# A nanobody against the toxin RelE

The target is the addiction module toxin RelE from an Anaerolineae bacterium.

Target sequence: MSYKVVLASSFKKCVKRLKKRYPRVNKDVTEVVHELVIDPTIGAVIPGGEGTRKIRVRNSDAGKGKRGGYRLIYFVSEGREPLIYLLLLYSKADQSDVTQQELSALLAEISGDLEA

The binder is a nanobody of 122 residues, numbered sequentially rather than by an antibody scheme.

Starting sequence: QVQLQESGGGLVQAGDSLRLSCTTSGSSLSNYAMGWFRQAPGEEREFGASITRGGSTNYADSVKGRFTISRDNAKNTVYLQMNSLKAEDTAVYYCAASLIETIDDYDFFDYWGQGTQVTVSS

Predicted complex (target, then binder):
């Protein structure tokens, strides 16, 4: 069974913004996607996140003195068409944690896709 | 892991048509979004066209209306039909594959062919 990996609109905005500072961010994301399609459960379940998961992504543009990686928030939908939605990407240097309200908004965004 | 091989390149006259093929092995084409990128001498590799697993297509403005990407999952082959070719279409054309569905960015494609040369003379 092969998972379809889809970028939510919010994720695309994050990547576009981060790429201005970190030119290799798309490559770093692609590396973790390879791991996720093998085992989508490797990221930690976010408490109160209604099934969303968080995984650390290496920031290949960070130097030795800047050891912050990215956090990638994603959702796995099992069913007729198995999906991995990439919801949010942020640098730990810029943002500490994701709120439940943010997670709910992200899930609401993809609910329309799930109905289609 | 998927392996990609382009074919169909060559020397043509401006205004001609040419069809490129990209065959996959080692994994099913049906698992991937596919793209064609091109690189002219001294330039960076640029996006040309892409097609999702479900068949939705996207094109760079410079080729829209002239190039058509298509896929035949049963034959593990992706095609690029290039019509009304111009001298500025001269480049090495690369087939690329991604596990991510909505892609026009070079860095999201992990698997690449060796490239096939297309030369358009005036």
């Amino acid at each position: 069974m092969s998972y379809k990996v889809v970028l939510a609109s919010s994720f695309k905005k994050c990547v576009k913004r981060l790429k201005k500072r970190y030119p290799r961010v798309n490559k770093d994301v692609t590396e973790v996607v390879h791991e996720l399609v093998i085992d989508p459960t490797i990221g930690a379940v976010i408490p109160g996140g209604e099934g969303t998961r968080k995984i650390r992504v290496r920031n290949s543009d960070a130097g030795k003195g800047k050891r912050g990686g990215y956090r990638l928030i994603y959702f796995v939908s099992e069913g007729r068409e198995p999906l991995i939605y990439l919801l949010l990407l942020y640098s730990k240097a810029d943002q500490s944690d994701v709120t439940q309200q943010e997670l709910s908004a992200l899930l609401a965004e993809i609910s329309g896709d799930l109905e289609a | 892991q998927v392996q990609l091989q382009e074919s169909g390149g060559g020397l043509v006259q401006a205004g001609d048509s040419l069809r490129l093929s990209c065959t996959t092995s080692g994994s099913s084409l049906s698992n991937y979004a596919m793209g064609w990128f091109r690189q002219a001498p001294g330039e960076e590799r640029e996006f040309g066209a892409s097609i999702t697993r479900g068949g939705s297509t996207n094109y760079a403005d410079s080729v829209k209306g002239r190039f058509t990407i298509s896929r035949d999952n049963a034959k593990n082959t992706v095609y690029l039909q290039m019509n009304s070719l111009k001298a500025e279409d001269t480049a090495v054309y690369y087939c690329a594959a991604s596990l991510i569905e909505t892609i026009d960015d070079y860095d999201f494609f992990d698997y690449w062919g060796q490239g096939t040369q297309v030369t358009v003379s005036s």

The site on RelE spans a strand from Lys4 to Leu7, neighboring loop residues, and helical surface from Lys12 to Val37. All structures here are computed, so every effect on binding is a prediction rather than a measurement.

Each variant edits the working design, the best nanobody so far. Edits lie in CDR3 unless noted.

## 1. Tyr111 to Phe

The starting design has no reliable pose, so Tyr111 has no assignable contacts. With Phe, predicted binding is improved, and this becomes the working design. The ring rests against the target's His34, though why losing the hydroxyl helps is unclear.

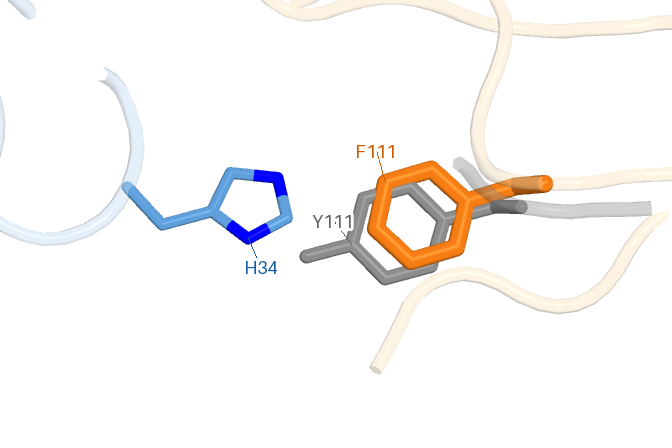
Tyr111 to Phe beside His34, with the old side chain gray, the new one orange and target residues blue. Dashes in these pictures mark polar contacts in a single prediction; the text goes by what most predictions agree on, which may be fewer bonds.

## 2. Asn31 to Gln

Asn31, in CDR1, hydrogen-bonds to the target's Ser2. The longer Gln ranks about level and is not kept. It makes no lasting contact, suggesting that this bond contributes little.

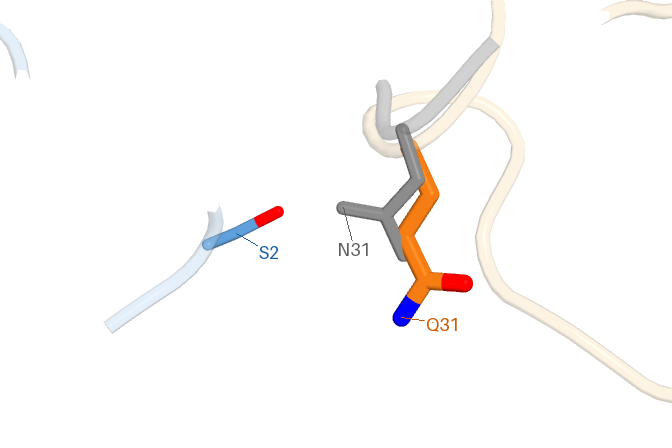
Asn31 to Gln near the target's Ser2.

## 3. Ile103 to Asp, Asp110 to Trp

Ile103 has no stable contact, while Asp110 lies against the target's Thr30 and hydrogen-bonds to His34. The variant ranks far lower, with no dependable pose. Either the new charge or the bulky indole could be responsible.

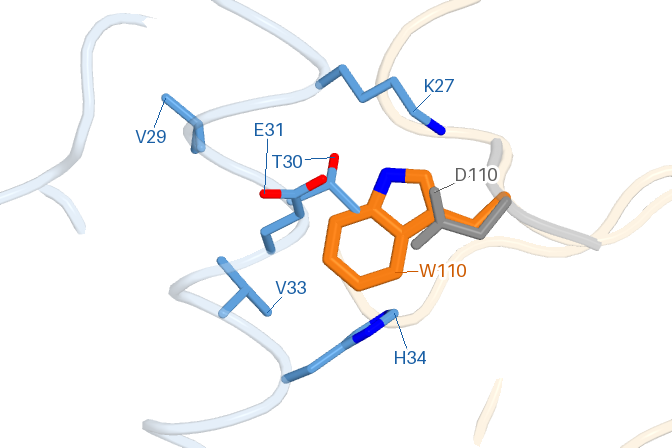
Asp110 to Trp, overlaid on the earlier pose, near the target's Thr30 and His34.

## 4. Ile103 to Thr, Phe108 to Leu

Ile103 makes no steady contact, but Phe108 nestles against the target's Leu7, Asn26 and Val29. Predicted binding is greatly reduced, and the pose becomes uncertain. Leucine may fill the ring's space poorly, though the edits cannot be separated.

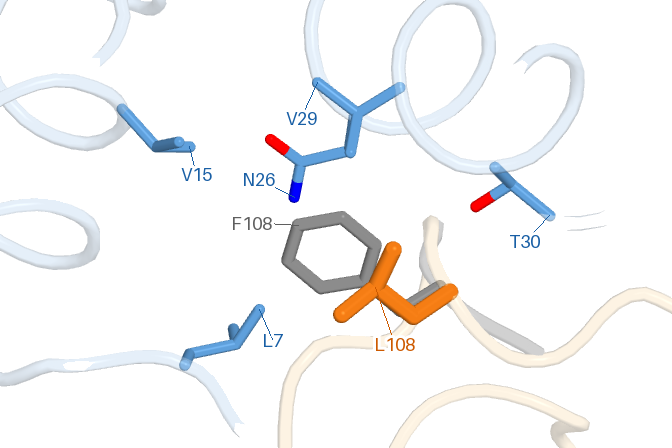
Phe108 to Leu, overlaid on the earlier pose, near the target's Leu7, Asn26 and Val29.

## 5. Asn31 to Met, Phe108 to Tyr

These edits alter the partner of the target's Ser2 and the ring against its Leu7, Asn26 and Val29. The pair scores far below the working design, without a trustworthy pose. A hydroxyl may be awkward in this largely nonpolar patch, but Met31 could also contribute.

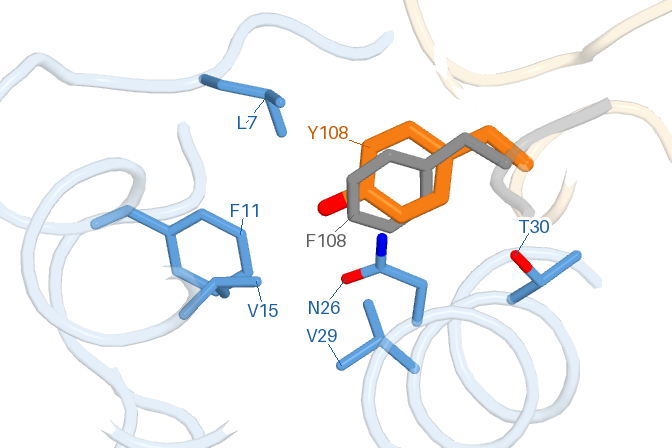
Phe108 to Tyr among the target's Leu7, Phe11, Val15, Asn26 and Val29.

## 6. Leu99 to Ile

Leu99 leans on the target's His34. With its isomer, predicted binding is essentially unchanged, so Leu stays. Ile99 touches Val33 as well as His34, and the binder's Asp107 gains a hydrogen bond to Asn26. Meanwhile, the binder's Asn31 and Arg53 lose their bonds to Ser2 and the Tyr3 backbone, perhaps canceling the gains.

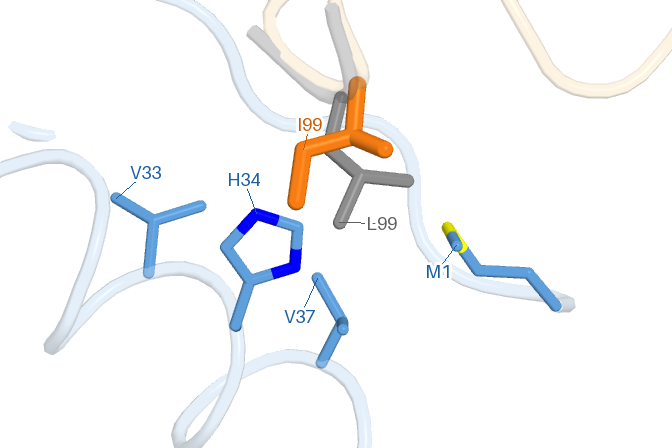
Leu99 to Ile beside the target's Val33, His34 and Val37.

## 7. Phe108 to Ile

Here the ring against the target's Leu7, Asn26 and Val29 is replaced alone. Ile ranks far lower and yields no convincing pose. Hydrophobicity is evidently not enough, and the patch probably needs a broad, flat side chain.

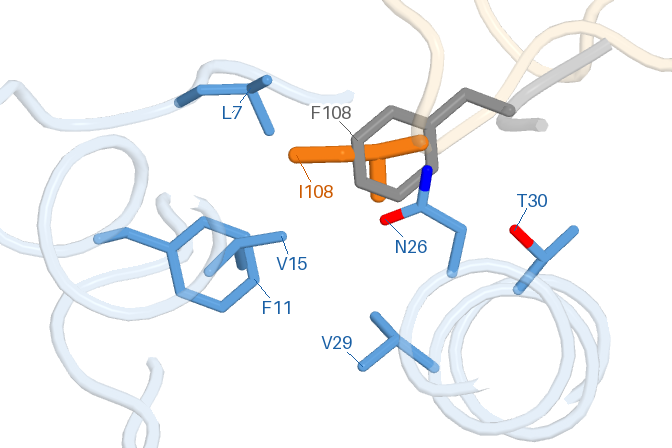
Phe108 to Ile among the target's Leu7, Val15, Asn26 and Val29.

## 8. Ile100 to Val, Asp107 to Ser

Ile100 packs with the target's Val5, Leu7 and Val33. Asp107 forms a salt bridge with its Lys19 and touches Asn26. Predicted binding is reduced, and no reliable pose emerges. Less nonpolar surface, the lost charge, or both may explain it.

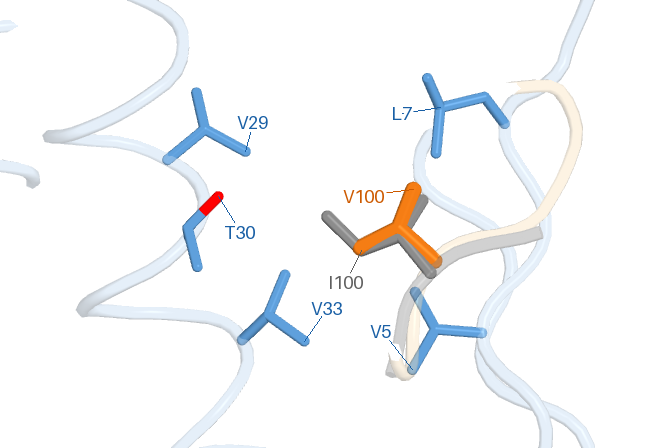
Ile100 to Val near the target's Val5, Leu7 and Val33.

## 9. Phe108 to Val

Phe108 covers the target's Leu7, Asn26 and Val29. Valine scores far below it, leaving the pose unresolved. Like Ile, this branched side chain probably cannot span the patch.

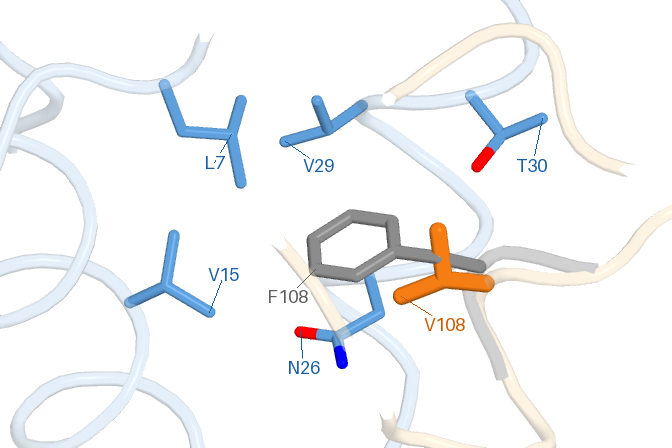
Phe108 to Val, overlaid on the earlier pose, near the target's Leu7, Asn26 and Val29.

## 10. Thr102 to Gly, Asp110 to Ser

Thr102 has no persistent contact, and Asp110 touches the target's Thr30 and hydrogen-bonds to His34. Predicted binding is greatly improved, and both edits enter the working design.

Ser110 keeps the His34 bond, while Gly102 only grazes the target's Lys12. The binder's Leu99 now pairs backbone to backbone with Val5, Ile103 meets Leu7, and Asp107 contacts Lys27 but loses its Lys19 salt bridge. Smaller residues may let the loop settle against the strand, although neither edit is tested alone.

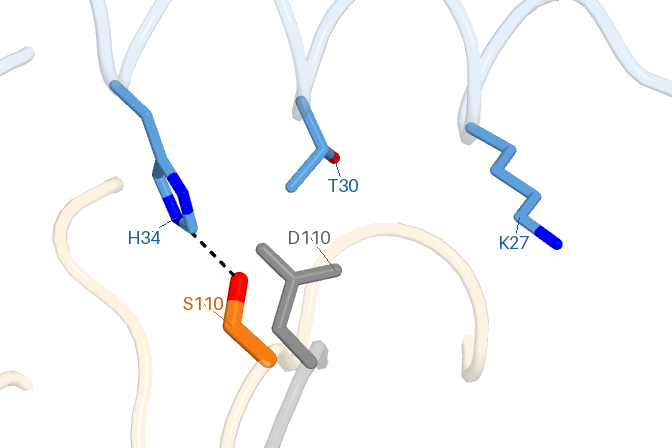
Asp110 to Ser near the target's Lys27, Thr30 and His34.

## 11. Asp105 to Ser, Ser110 to Gln

Asp105 makes a salt bridge with the target's Lys19 and a hydrogen bond to Asn26, while Ser110 bonds to His34. This variant ranks far lower.

Ser105 scarcely reaches either partner, and Gln110 rests on Thr30 instead. The binder's Asp107 regains Lys19 but loses its backbone hydrogen bond with Thr30, and Phe108 picks up Val15. These gains apparently cannot replace the lost polar contacts.

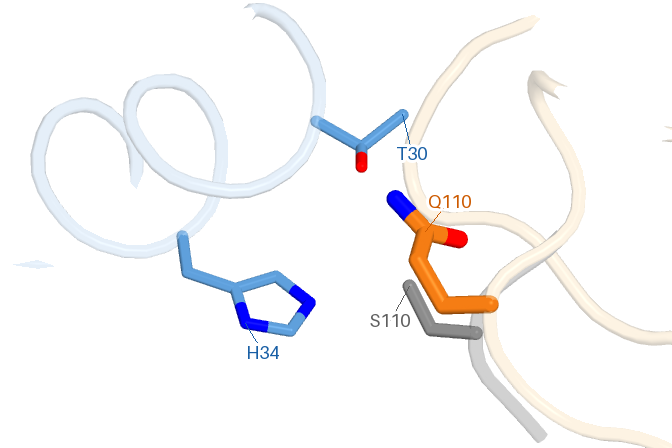
Ser110 to Gln beside the target's Thr30 and His34.

## 12. Ile100 to Leu, Glu101 to Asp

Ile100 sits against the target's Val5, Leu7 and Val33. Glu101 lies along its Lys4 and Val6 and pairs with the Val5 backbone. Though both edits are conservative, predicted binding is sharply reduced.

Leu100 keeps the same partners, but Asp101 merely brushes Leu7 and Lys12. The binder's residues 99 and 101 both lose their Val5 pairing, and Phe108 leaves Leu7. Despite new contacts elsewhere, the loop seems to have slipped along the strand.

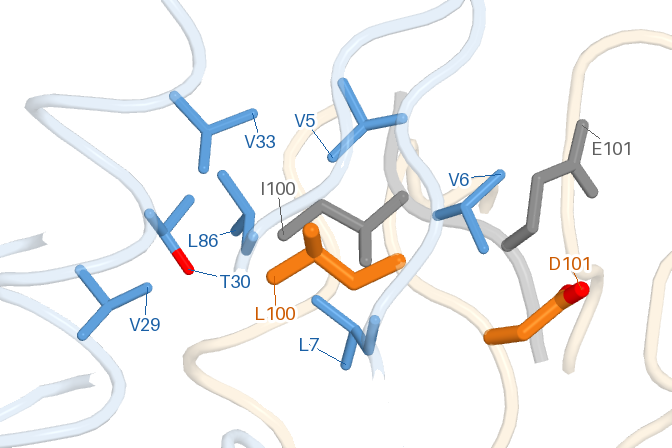
Ile100 to Leu and Glu101 to Asp near the target's Val5, Val6, Leu7 and Val33.

## 13. Glu101 to Asp, Phe108 to Tyr

Glu101 lines the target's strand from Lys4 to Val6, and Phe108 contacts its Leu7, Asn26 and Val29. The variant scores below the working design.

Asp101 keeps the Val5 pairing and gains a salt bridge with Lys4, but loses Val6. Tyr108 retains the packing and adds a hydrogen bond to Asn26. The contacts do not readily explain the decline, and extra polar bonds need not mean a better design.

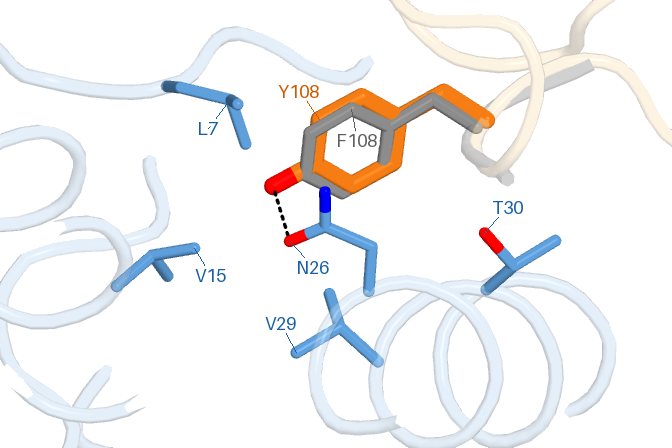
Phe108 to Tyr near the target's Leu7, Asn26 and Val29.

## 14. Asp105 to Ser, Asp107 to Asn

Asp105 engages the target's Lys19 and Asn26. Asp107 lies against its Asn26 and Lys27, with a backbone hydrogen bond to Thr30. Neutralizing both ranks far lower and gives no credible pose. This lysine-bearing surface probably favors negative charge.

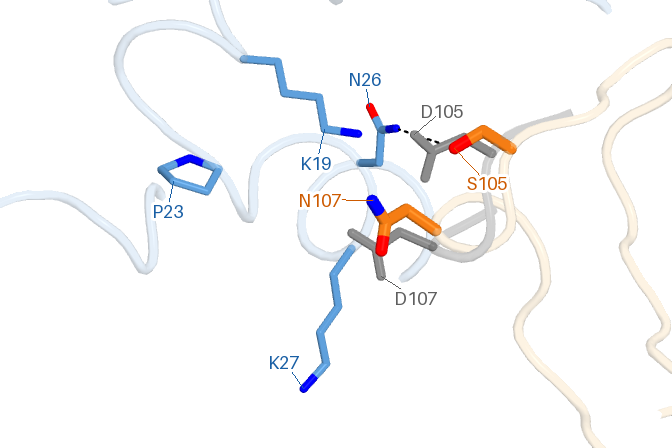
Asp105 to Ser and Asp107 to Asn near the target's Lys19, Asn26 and Lys27.

## 15. Arg53 to Tyr

Arg53, in CDR2, hydrogen-bonds to the target's Tyr3 backbone and lies along Lys4. With Tyr, predicted binding is much reduced. The ring still touches Lys4, and the binder's Ile103 reaches Lys12, but the hydrogen bond disappears. Arginine's flexible reach may suit this edge better than a rigid ring.

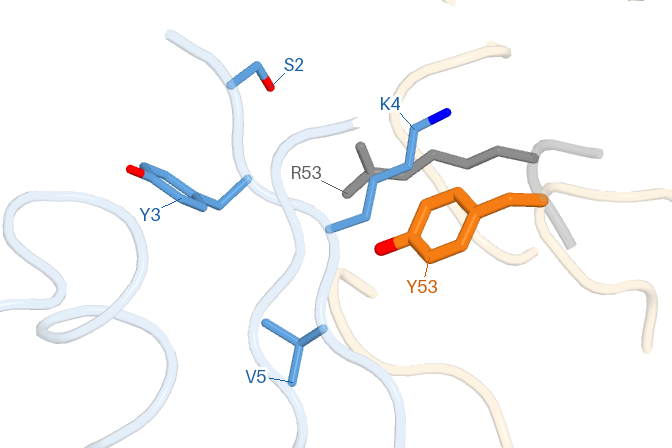
Arg53 to Tyr beside the target's Tyr3 and Lys4.

## 16. Tyr106 to Lys, Phe111 to Tyr

Neither Tyr106 nor Phe111 holds a steady target contact at this stage. The variant ranks higher and becomes the working design.

Lys106 also stays clear of the target, while the restored Tyr111 rests on His34. That contact may help, but Phe once made it too, and neither edit is isolated. The binder's Arg53 loses its Tyr3 bond, so that bond alone probably does not explain variant 15.

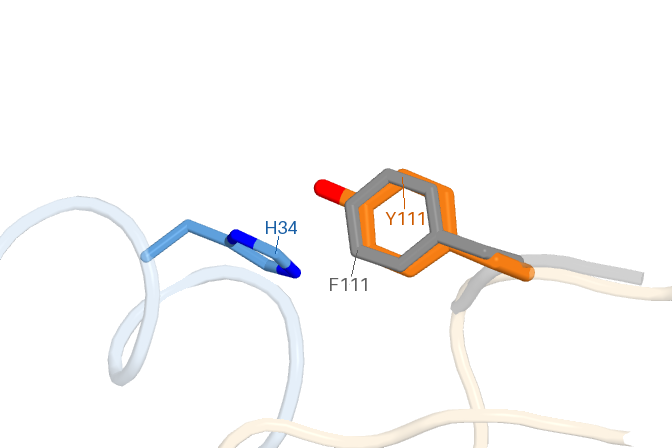
Phe111 to Tyr beside the target's His34.

## 17. Ile100 to His, Asp107 to His

Ile100 contacts the target's Val5, Leu7 and Val33, and Asp107 its Asn26, Lys27 and Thr30. The histidines score far below the working design, with no dependable pose. A polar ring in a nonpolar patch and a lost negative charge are both plausible costs.

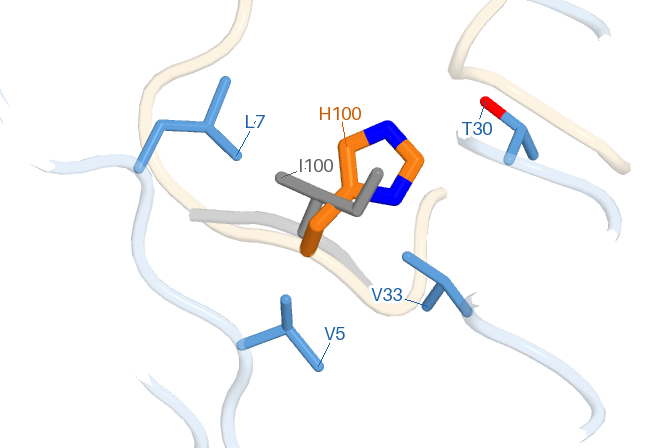
Ile100 to His, overlaid on the earlier pose, near the target's Val5, Leu7 and Val33.

## 18. Glu101 to Val, Phe108 to Thr

Glu101 touches the target's Lys4 and pairs with Val5, while Phe108 covers its Leu7, Asn26 and Val29. Predicted binding is greatly reduced, and the pose is uncertain. Losing the ring could suffice, given variants 7 and 9, though Val101 may add to the cost.

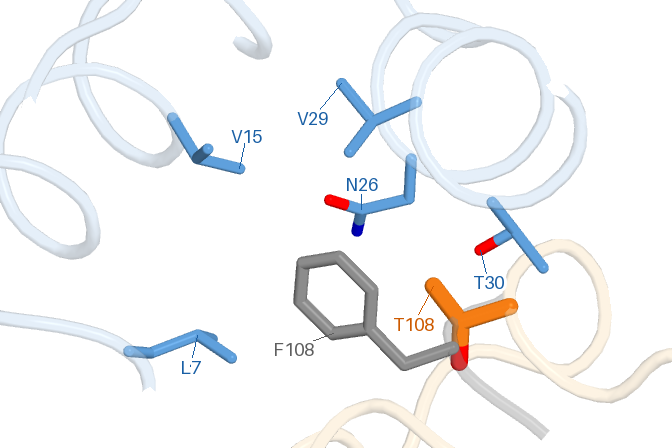
Phe108 to Thr near the target's Leu7, Val15, Asn26 and Val29.

## The final design

Variant 16 is the best overall, ranking far above the start with a confidently predicted interface. It carries Thr102 to Gly, Tyr106 to Lys and Asp110 to Ser, with position 111 back at Tyr.

Final sequence: QVQLQESGGGLVQAGDSLRLSCTTSGSSLSNYAMGWFRQAPGEEREFGASITRGGSTNYADSVKGRFTISRDNAKNTVYLQMNSLKAEDTAVYYCAASLIEGIDDKDFFSYWGQGTQVTVSS

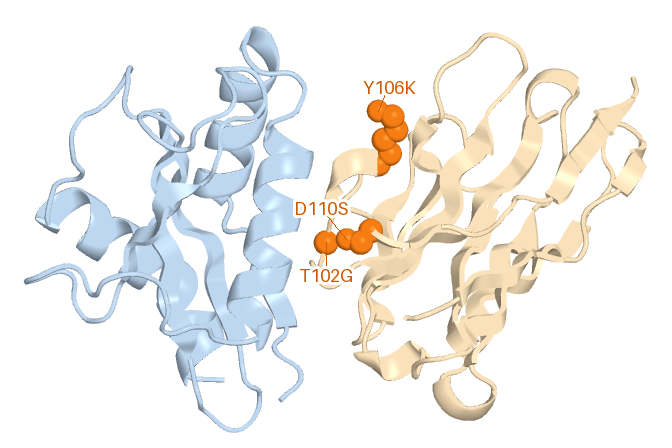
The final complex, with the target pale blue, the binder pale orange and side chains that differ from the start as orange spheres.

## What RelE wants from a binder

The predictions favor a CDR3 with a nonpolar center: Ile100 against the target's Val5, Leu7 and Val33, and Phe108 against its Leu7, Asn26 and Val29. The binder's Leu99 and Glu101 pair with the target's Val5 backbone, with Arg53 alongside Lys4.

Around that center, they favor acidic Asp105 and Asp107 facing the target's Lys19, Asn26 and Lys27. Its His34 is well served by a small hydrogen-bonding residue at binder position 110 and an aromatic ring at 111. Gly102 is favored together with Ser110.

The clearest edits to avoid, each tested alone, are Ile or Val at 108 and Tyr at 53. Paired edits also argue against changing Ile100 or Glu101, removing the acids at 105 and 107, adding a hydroxyl at 108, or enlarging residue 110.